Side-chain swaps in a minibinder against a putative restriction endonuclease domain

The target was a putative restriction endonuclease domain-containing protein from the PVC group.

Target sequence: MSALPSSPLVSVEEYLAGEAVAEQKHEYVGGMIYMMAGGRNRHHRIATNAVATLHAGLRGQRCAAFNSDTKVRVRSTPKTRFYYPDAMVVCEPNPEDDVFQDQPVVIVEVLSESTRRVDEGEKRDAYLTIPSLRVLLLVEPERPRVSVDRRGSDGGFERSWREGEDAVVALPELGSELPLRELYAA

Starting binder sequence: MKKRYPIRPTPLNGKTLSPEKRAELWKAIVKVGSKYGASNIEEFKKEAKEVASKYGYDVTIDPDDDDQ

Structure prediction before any mutation:
Amino acid sequence: MSALPSSPLVSVEEYLAGEAVAEQKHEYVGGMIYMMAGGRNRHHRIATNAVATLHAGLRGQRCAAFNSDTKVRVRSTPKTRFYYPDAMVVCEPNPEDDVFQDQPVVIVEVLSESTRRVDEGEKRDAYLTIPSLRVLLLVEPERPRVSVDRRGSDGGFERSWREGEDAVVALPELGSELPLRELYAA
Amino acid sequence: MKKRYPIRPTPLNGKTLSPEKRAELWKAIVKVGSKYGASNIEEFKKEAKEVASKYGYDVTIDPDDDDQ
């Protein structure tokens, strides 16, 4: 029996070719394409603070922090996905000429109300499949609260959170930390 | 807020494009999106549909979740 004609899905090759000439970022989920809209200044300020704090804590180490312009490629899910995390740390980076990273160690996503369900559901689940990932941080934009998914010794993730300006997310995986006061600094 | 707009090209009459023409179609849609962005979503929708029709395709661009 022949395959059905037509395909509404966009291939990974087609997605990447389009993304190379796009001025708007698009997320890719197994053939589905989502154009991303901009965020509010508060969202962007928190994301910037996350990158800056992670970057400062990594000085002198082989790991590097990347901002929201770097794609993560998720191949551990049944179909390939590409996302733009608000911040991520990679300790075995892809070659400098690549346009994505495959092996994030830490991912930070600043939540938004319009995409919260996706961020806390399907996207979170996809990130937690990535073998290199040790910590996923979901950051509330409107108050000092961070959800922490941390990989344990059994390989599974345990969820906790930190709340309040004086709280600190320890990052022993990087020999570093992420104080909420820094994350939410004006 | 980080809204997402799914972009879904769909063939109008079961037409199948070569991989090269599909890539060409997708790049063309992306260029329209770059011209207008999310700030001009209705203009993006209108021109994207015009461009896609030249390839025998429709395209829909609607938010995943409406804030309403």
């Amino acid at each position: 029996m022949s395959a059905l004609p037509s395909s509404p899905l966009v291939s990974v090759e087609e997605y990447l070719a389009g993304e190379a000439v796009a001025e708007q970022k698009h997320e890719y989920v197994g053939g589905m394409i989502y154009m991303m809209a901009g965020g509010r200044n508060r969202h962007h300020r928190i994301a910037t603070n996350a990158v800056a704090t992670l970057h400062a804590g990594l000085r002198g180490q082989r790991c590097a922090a990347f901002n929201s312009d770097t794609k993560v490629r998720v191949r551990s899910t049944p179909k390939t996905r590409f996302y733009y995390p608000d911040a991520m740390v990679v300790c075995e980076p892809n070659p400098e000429d690549d346009v994505f990273q495959d092996q994030p160690v830490v991912i930070v996503e600043v939540l938004s109300e319009s995409t919260r369900r996706v961020d806390e559901g399907e996207k979170r689940d996809a990130y937690l499949t990535i073998p290199s990932l040790r910590v996923l941080l979901l950051v509330e934009p409107e108050r000092p609260r961070v959800s922490v998914d941390r990989r344990g010794s059994d390989g599974g993730f345990e969820r906790s959170w930190r709340e309040g300006e004086d709280a600190v997310v320890a990052l022993p995986e990087l020999g570093s930390e992420l104080p909420l006061r820094e994350l939410y600094a004006a | 807020m980080k809204k997402r707009y799914p972009i879904r090209p769909t063939p109008l009459n079961g037409k199948t494009l070569s991989p090269e023409k599909r890539a060409e179609l997708w790049k063309a849609i992306v260029k329209v999106g770059s011209k207008y962005g999310a700030s001009n979503i209705e203009e993006f929708k209108k021109e994207a549909k015009e461009v896609a029709s030249k390839y025998g395709y429709d395209v829909t661009i609607d938010p995943d979740d409406d804030d309403q």

All structures and binding outcomes here were predicted, and none was measured.

(1) The first mutant carried K3→R/R22→L/I41→V/D65→E. Computed binding went down sharply from the starting design, which remained the reference. The mutant could not be placed reliably on the target, so only the old contacts offered clues. R22, in the binder's first helix, had formed a salt bridge with target E14 and a hydrogen bond to the backbone of target L9, and a leucine side chain could supply neither. Binder K3 had paired its backbone with target A37, while binder I41 and D65 had only grazed the surface. Losing R22 was a plausible cause, though it was not isolated.

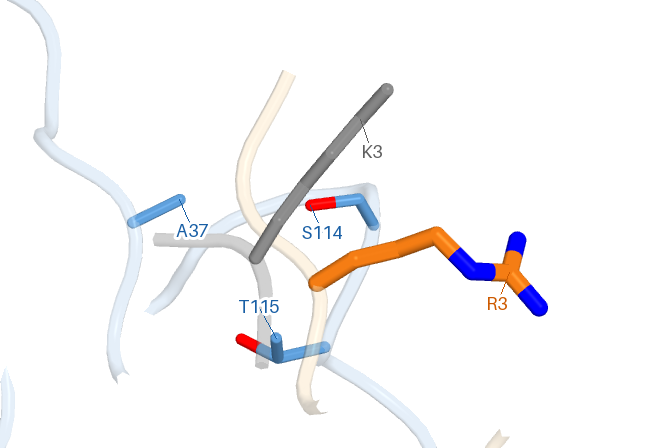
The K3→R swap beside target A37, S114 and T115, with the old side chain in gray, the new one in orange and target residues in blue. These views use one predicted model apiece and draw its polar contacts as dashes; some don't hold up in repeat predictions, and the text doesn't count them.

(2) With K3→F/R22→L, computed binding fell far below the reference, and again no dependable bound structure emerged. Both mutants so far had replaced the arginine facing target E14 with an uncharged side chain, which strengthened the suspicion that this acid needed a positive partner. Both had also altered binder position 3, however, so a penalty from a bulkier residue near target A37 and S114 could not be excluded.

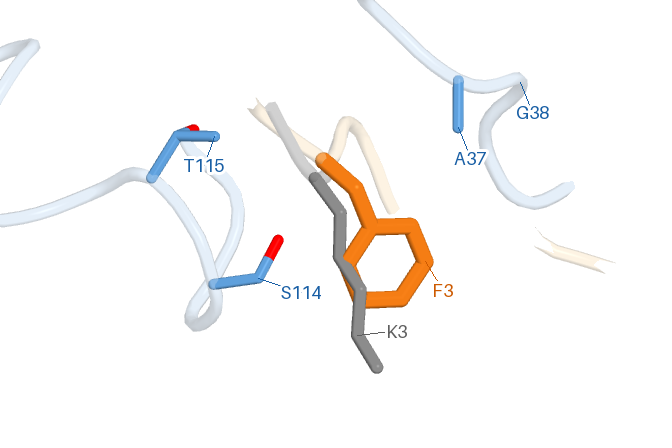
The K3→F swap with target A37, G38, S114 and T115.

(3) The single swap S34→N sent computed binding up by a large margin. Serine, in the binder's first helix, had made a hydrogen bond to the backbone of target E23. Asparagine bonded to the backbones of both V21 and E23 and rested against A22 and E23, where a target helix gave way to a loop. Its longer reach and amide group probably suited this exposed main chain better than a short hydroxyl did. Elsewhere, binder R4 gained contact with target M36 and binder V30 with target V21, while binder K2 lost its links to target E109 and T115. This mutant became the reference.

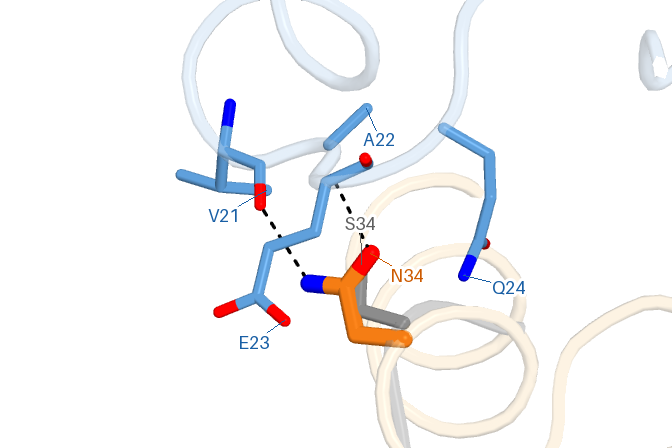
The S34→N swap with target V21, A22, E23 and Q24.

(4) M1→Q/Y5→I/R8→Q/G33→E left computed binding about level, and the swaps were not kept. In the binder's first strand, I5 preserved tyrosine's backbone pairing and packing with target M35, suggesting that an aromatic ring was not essential there. Binder Q1 remained as loosely engaged as methionine, Q8 touched target L9 as well as M32, and binder E33 added a hydrogen bond to target H26. These gains may have been offset as binder R22 lost its bond to target L9 and binder F44 parted from target M35.

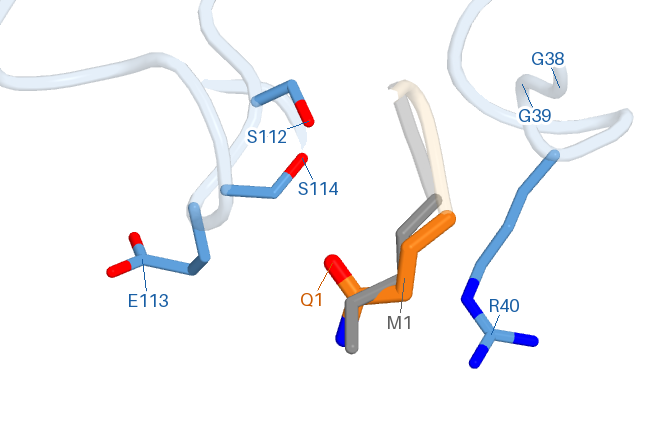
The M1→Q swap with target G38, G39, R40, S112, E113 and S114.

(5) Under I7→L/W26→L/K27→H/N34→D, computed binding went down steeply. Binder D34 still bonded to the target backbone, now at E23 and Q24, but it lost the bond to V21 and brought a negative charge close to the E23 side chain. Repulsion was therefore a likely contributor. Binder H27 also gave up lysine's contact with target A17, whereas binder L7 kept the backbone pairing with target I33 and binder L26 still lay against that residue. The damage could not be assigned to one swap, and the reference stood.

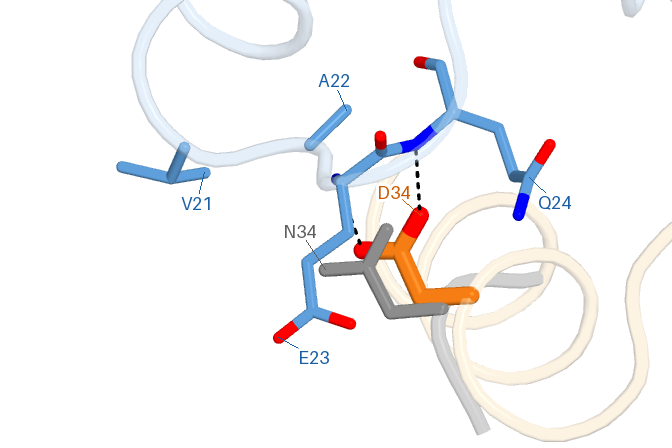
The N34→D swap with target V21, A22, E23 and Q24.

(6) The next mutant combined K3→R/R4→H/I7→K/R8→M, and computed binding dropped heavily. In the reference, binder R4 had formed salt bridges with target E27 and E122 while lying against Y34, M36 and V118. Histidine, shorter and mostly neutral, held no stable contact. The binder shifted, and its positions 3, 5 and 7 lost their backbone pairing with target A37, M35 and I33. A new backbone bond from binder M8 to target P8 evidently did not compensate. Removing the arginine anchor and putting a charge in place of the hydrophobic I7 may both have unseated the strand, and the mutant was discarded.

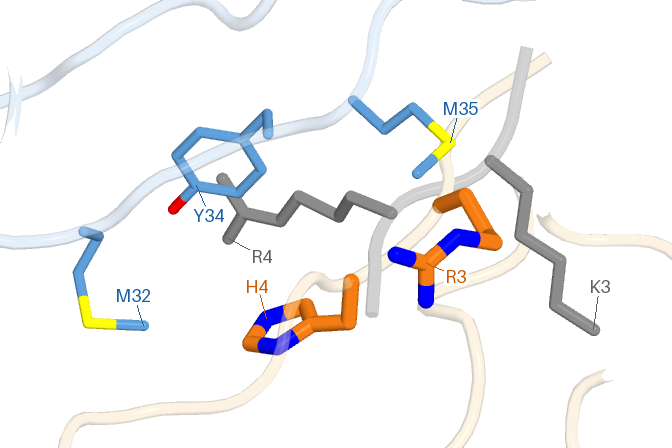
The R4→H and K3→R swaps, with the old binder laid onto the new pose, beside target M32, Y34 and M35.

(7) P6→F/R22→Y/A23→V/V30→M lowered computed binding greatly and was not carried forward. Some nonpolar contact was added: binder F6 reached target M32 as well as Y34, and binder V23 settled against target E14. Binder M30 exchanged valine's contact with target V21 for one with H26. Tyrosine at binder position 22 still touched target E14, but without the salt bridge or the bond to the target L9 backbone. As in the first two mutants, losing R22 coincided with a large decline, although other swaps again accompanied it.

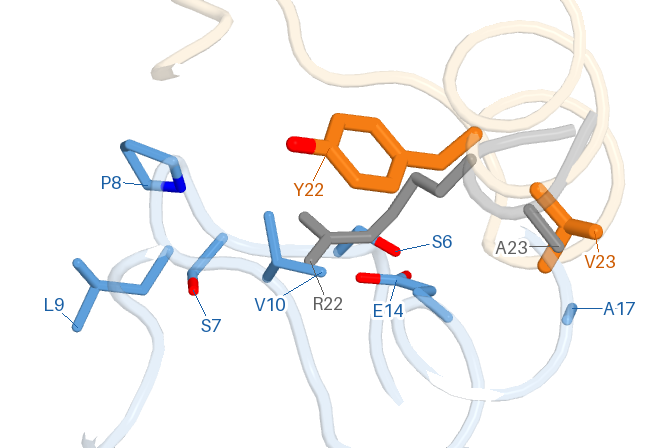
The R22→Y and A23→V swaps with target S6, S7, P8, L9, V10, E14 and A17.

(8) For Y5→E/R8→L, computed binding went far down, leaving the reference in place. Binder E5 lost both the backbone pairing and the packing with target M35, and merely brushed I33 and Y34. Nearby, binder K2 lost its bond to target S114 and binder R4 its contact with target M36. Binder L8 touched target L9 and M32, just as glutamine had in mutant 4, so suspicion fell mainly on position 5. Tyrosine and isoleucine both favored an extended strand and could cover a methionine, tasks for which a charged glutamate was probably ill suited.

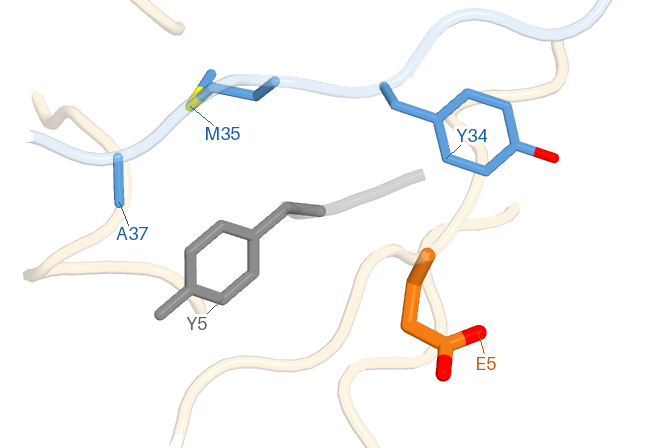
The Y5→E swap with target Y34, M35 and A37.

(9) The pair M1→E/A23→K raised computed binding and became the new reference. Both original residues had made only glancing contact. Binder E1 now lay against E113 and S114 in a target loop, while binder K23 reached along the target helix to touch A17 and form a salt bridge with E13. Lysine offered length and a complementary charge that alanine lacked, and glutamate may have suited the polar loop better than methionine. Their separate contributions were not resolved.

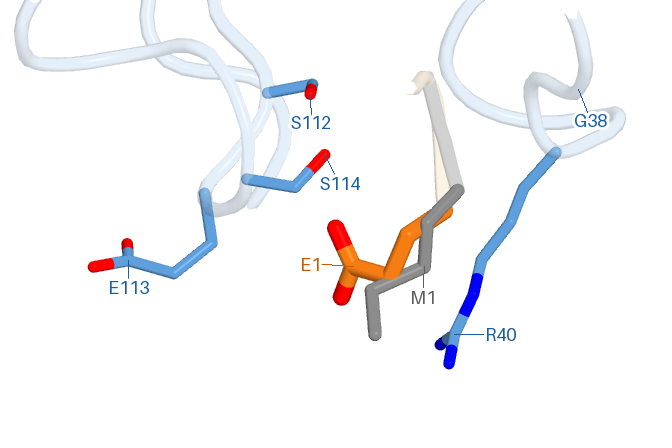
The M1→E swap with target G38, R40, S112, E113 and S114.

(10) K31→L made no appreciable difference to computed binding. Leucine, in the binder's first helix, closed onto target V21, which lysine had only skimmed, but binder K27 lost its own contact with that valine. One nonpolar contact seemed simply to have replaced another, and the reference kept K31.

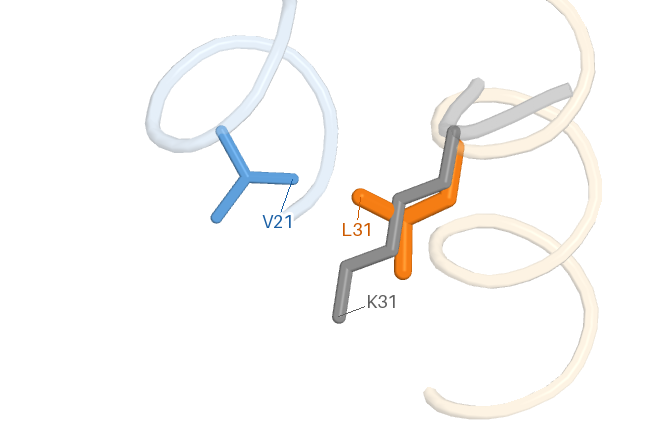
The K31→L swap with target V21.

(11) After K2→M/K3→H, computed binding stayed about where it was. Binder M2 retained lysine's packing with target H43 and S112 and its backbone bonds to S112 and S114, and added contact with G39. Binder H3 kept the backbone pairing with target A37. Neither positive charge appeared necessary in this setting, presumably because the hydrogen bonds came from the main chain. The reference was unchanged.

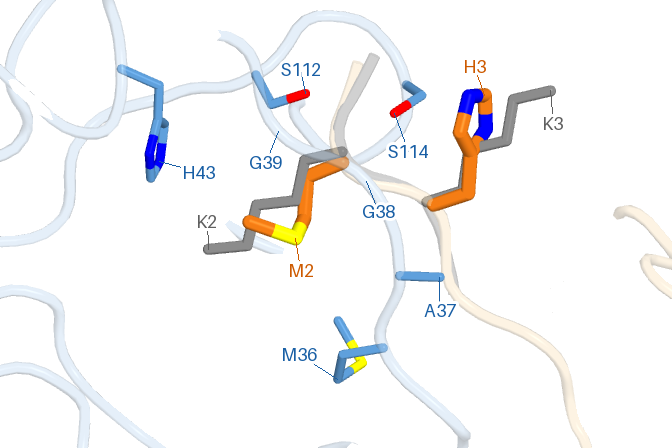
The K2→M and K3→H swaps with target M36, A37, G38, G39, H43, S112 and S114.

(12) With K3→S alone, computed binding held steady. Serine maintained the backbone pairing with target A37 and added a side-chain hydrogen bond to that residue's backbone. The extra bond brought no evident benefit, perhaps because it only replaced a bond to water, and the swap was not adopted.

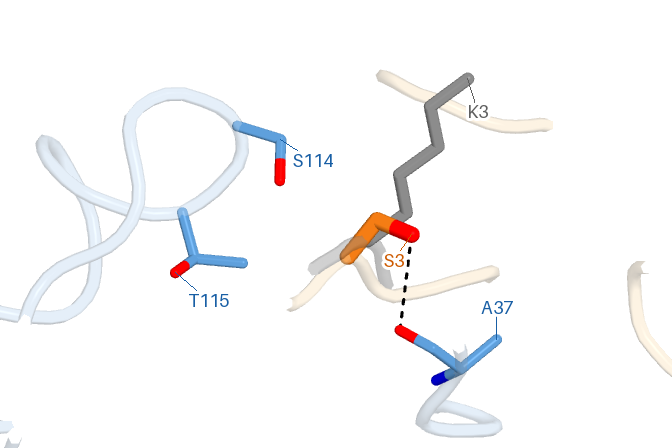
The K3→S swap with target A37, S114 and T115.

(13) K3→I moved computed binding neither clearly up nor down, so lysine stayed. The backbone pairing with target A37 persisted once more. Binder position 3 had now accepted charged, small polar and branched nonpolar residues, which pointed further toward R22 as the important loss in mutants 1 and 2. Arginine and phenylalanine, however, had not been tested alone at position 3.

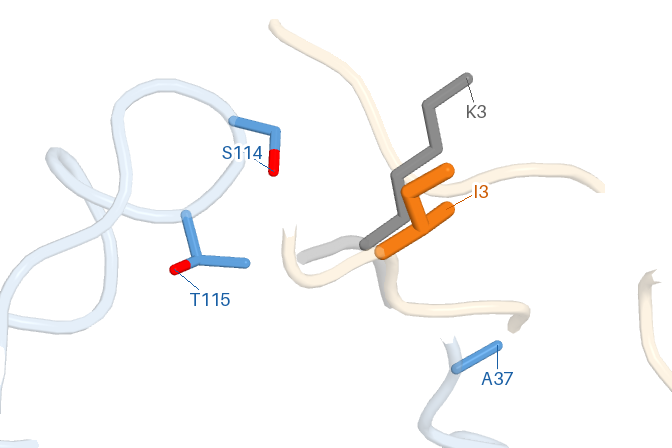
The K3→I swap with target A37, S114 and T115.

(14) The K27→L mutant roughly matched the reference in computed binding and was set aside. Leucine kept contact with target A17 but not V21, while binder I7 gained contact with target M35 and binder W26 with target E14. Binder K23 lost its salt bridge to target E13. Either the new packing made up for that bridge, or the bridge had contributed little.

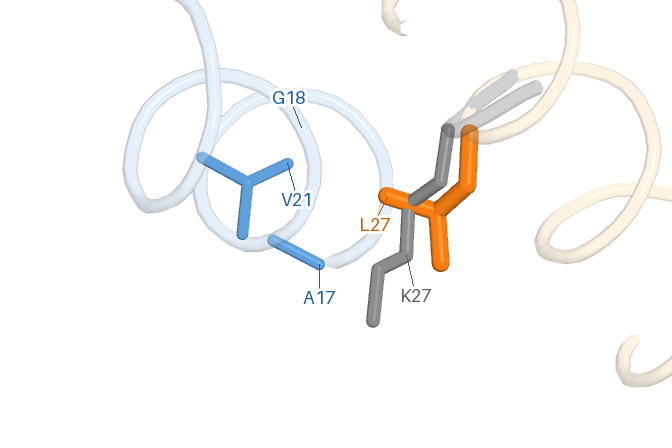
The K27→L swap with target A17, G18 and V21.

(15) With E1→D/P6→L/R8→Q/P9→T, computed binding went up, and this mutant became the reference. Where glutamate had only leaned on the target loop, the shorter binder D1 made hydrogen bonds to target S112 and S114 and to the backbones of E113 and S114. Binder L6 extended proline's contact with target Y34 to include M32, and binder D64 also met Y34. Binder Q8 and T9 largely gave up the earlier contacts with target L9, V10 and M32. The polar network at position 1 and the broader hydrophobic cover at position 6 were both plausible sources of the gain, but neither was isolated.

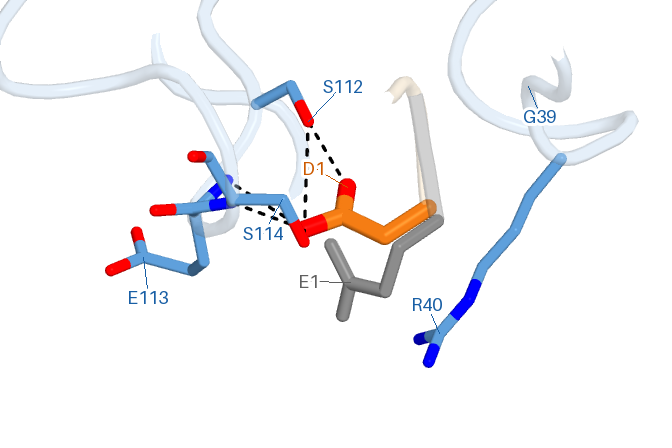
The E1→D swap with target G39, R40, S112, E113 and S114.

(16) T9→Y left computed binding essentially unchanged. Threonine had scarcely reached target S7 and P8, whereas tyrosine lay against target V10 and hydrogen-bonded to E14. Contact with target H26 passed from binder V30 to binder W26. The contacts did not explain why the added interactions brought no gain, and the swap was not kept.

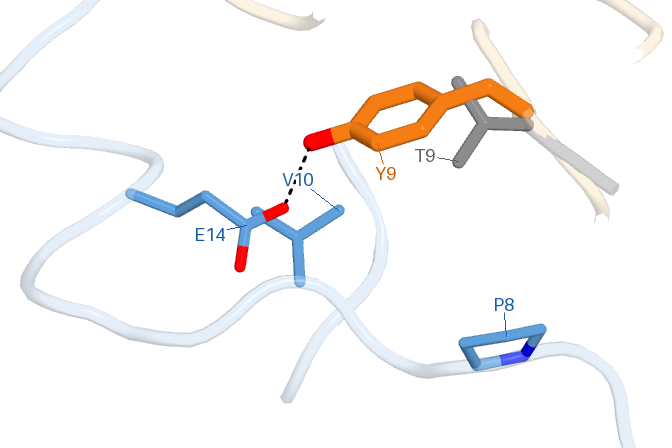
The T9→Y swap with target P8, V10 and E14.

The best design overall was mutant 15, with a confidently predicted interface and computed binding far above that of the start. It differed from the starting binder by M1→D/P6→L/R8→Q/P9→T/A23→K/S34→N.

Final binder sequence: DKKRYLIQTTPLNGKTLSPEKRKELWKAIVKVGNKYGASNIEEFKKEAKEVASKYGYDVTIDPDDDDQ

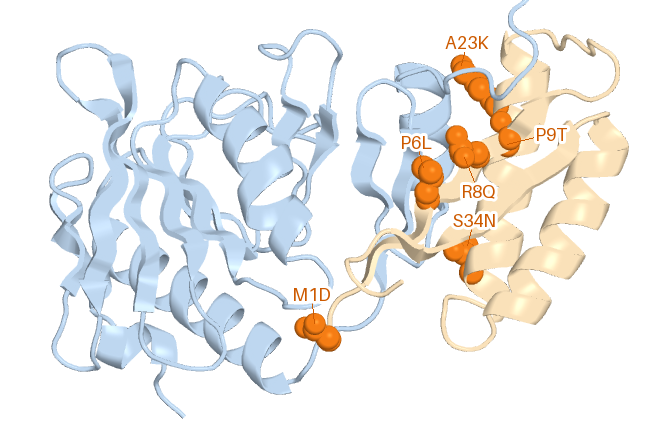
The whole final complex, with the target in pale blue, the binder in pale orange and the side chains that differ from the start as orange spheres.

The predictions favored a binder that engaged this target with both a strand and a helix. The strand paired its backbone at positions 3, 5 and 7 with target A37, M35 and I33. Position 3 tolerated varied side chains, while the better designs kept hydrophobic, strand-forming residues at 5 and 7 and an arginine at 4 to bridge target E27 and E122. A short hydrogen-bond acceptor at position 1, facing target S112 to S114, and a leucine at 6, over target M32 and Y34, were favored as part of a group of swaps.

On the helix, the clearest preference was for asparagine at binder position 34, a neutral amide able to bond to the target backbone at V21 and E23. The favored designs also placed R22 and K23 opposite the acidic target pair E13 and E14, W26 against target I33, and V30 against target G18, V21 and A22. The changes to avoid, each inferred from mutants with several swaps, were removing binder R4 or R22 and placing an acid at position 5 or 34. Extra contacts at binder positions 3, 9 and 31 did not by themselves raise computed binding.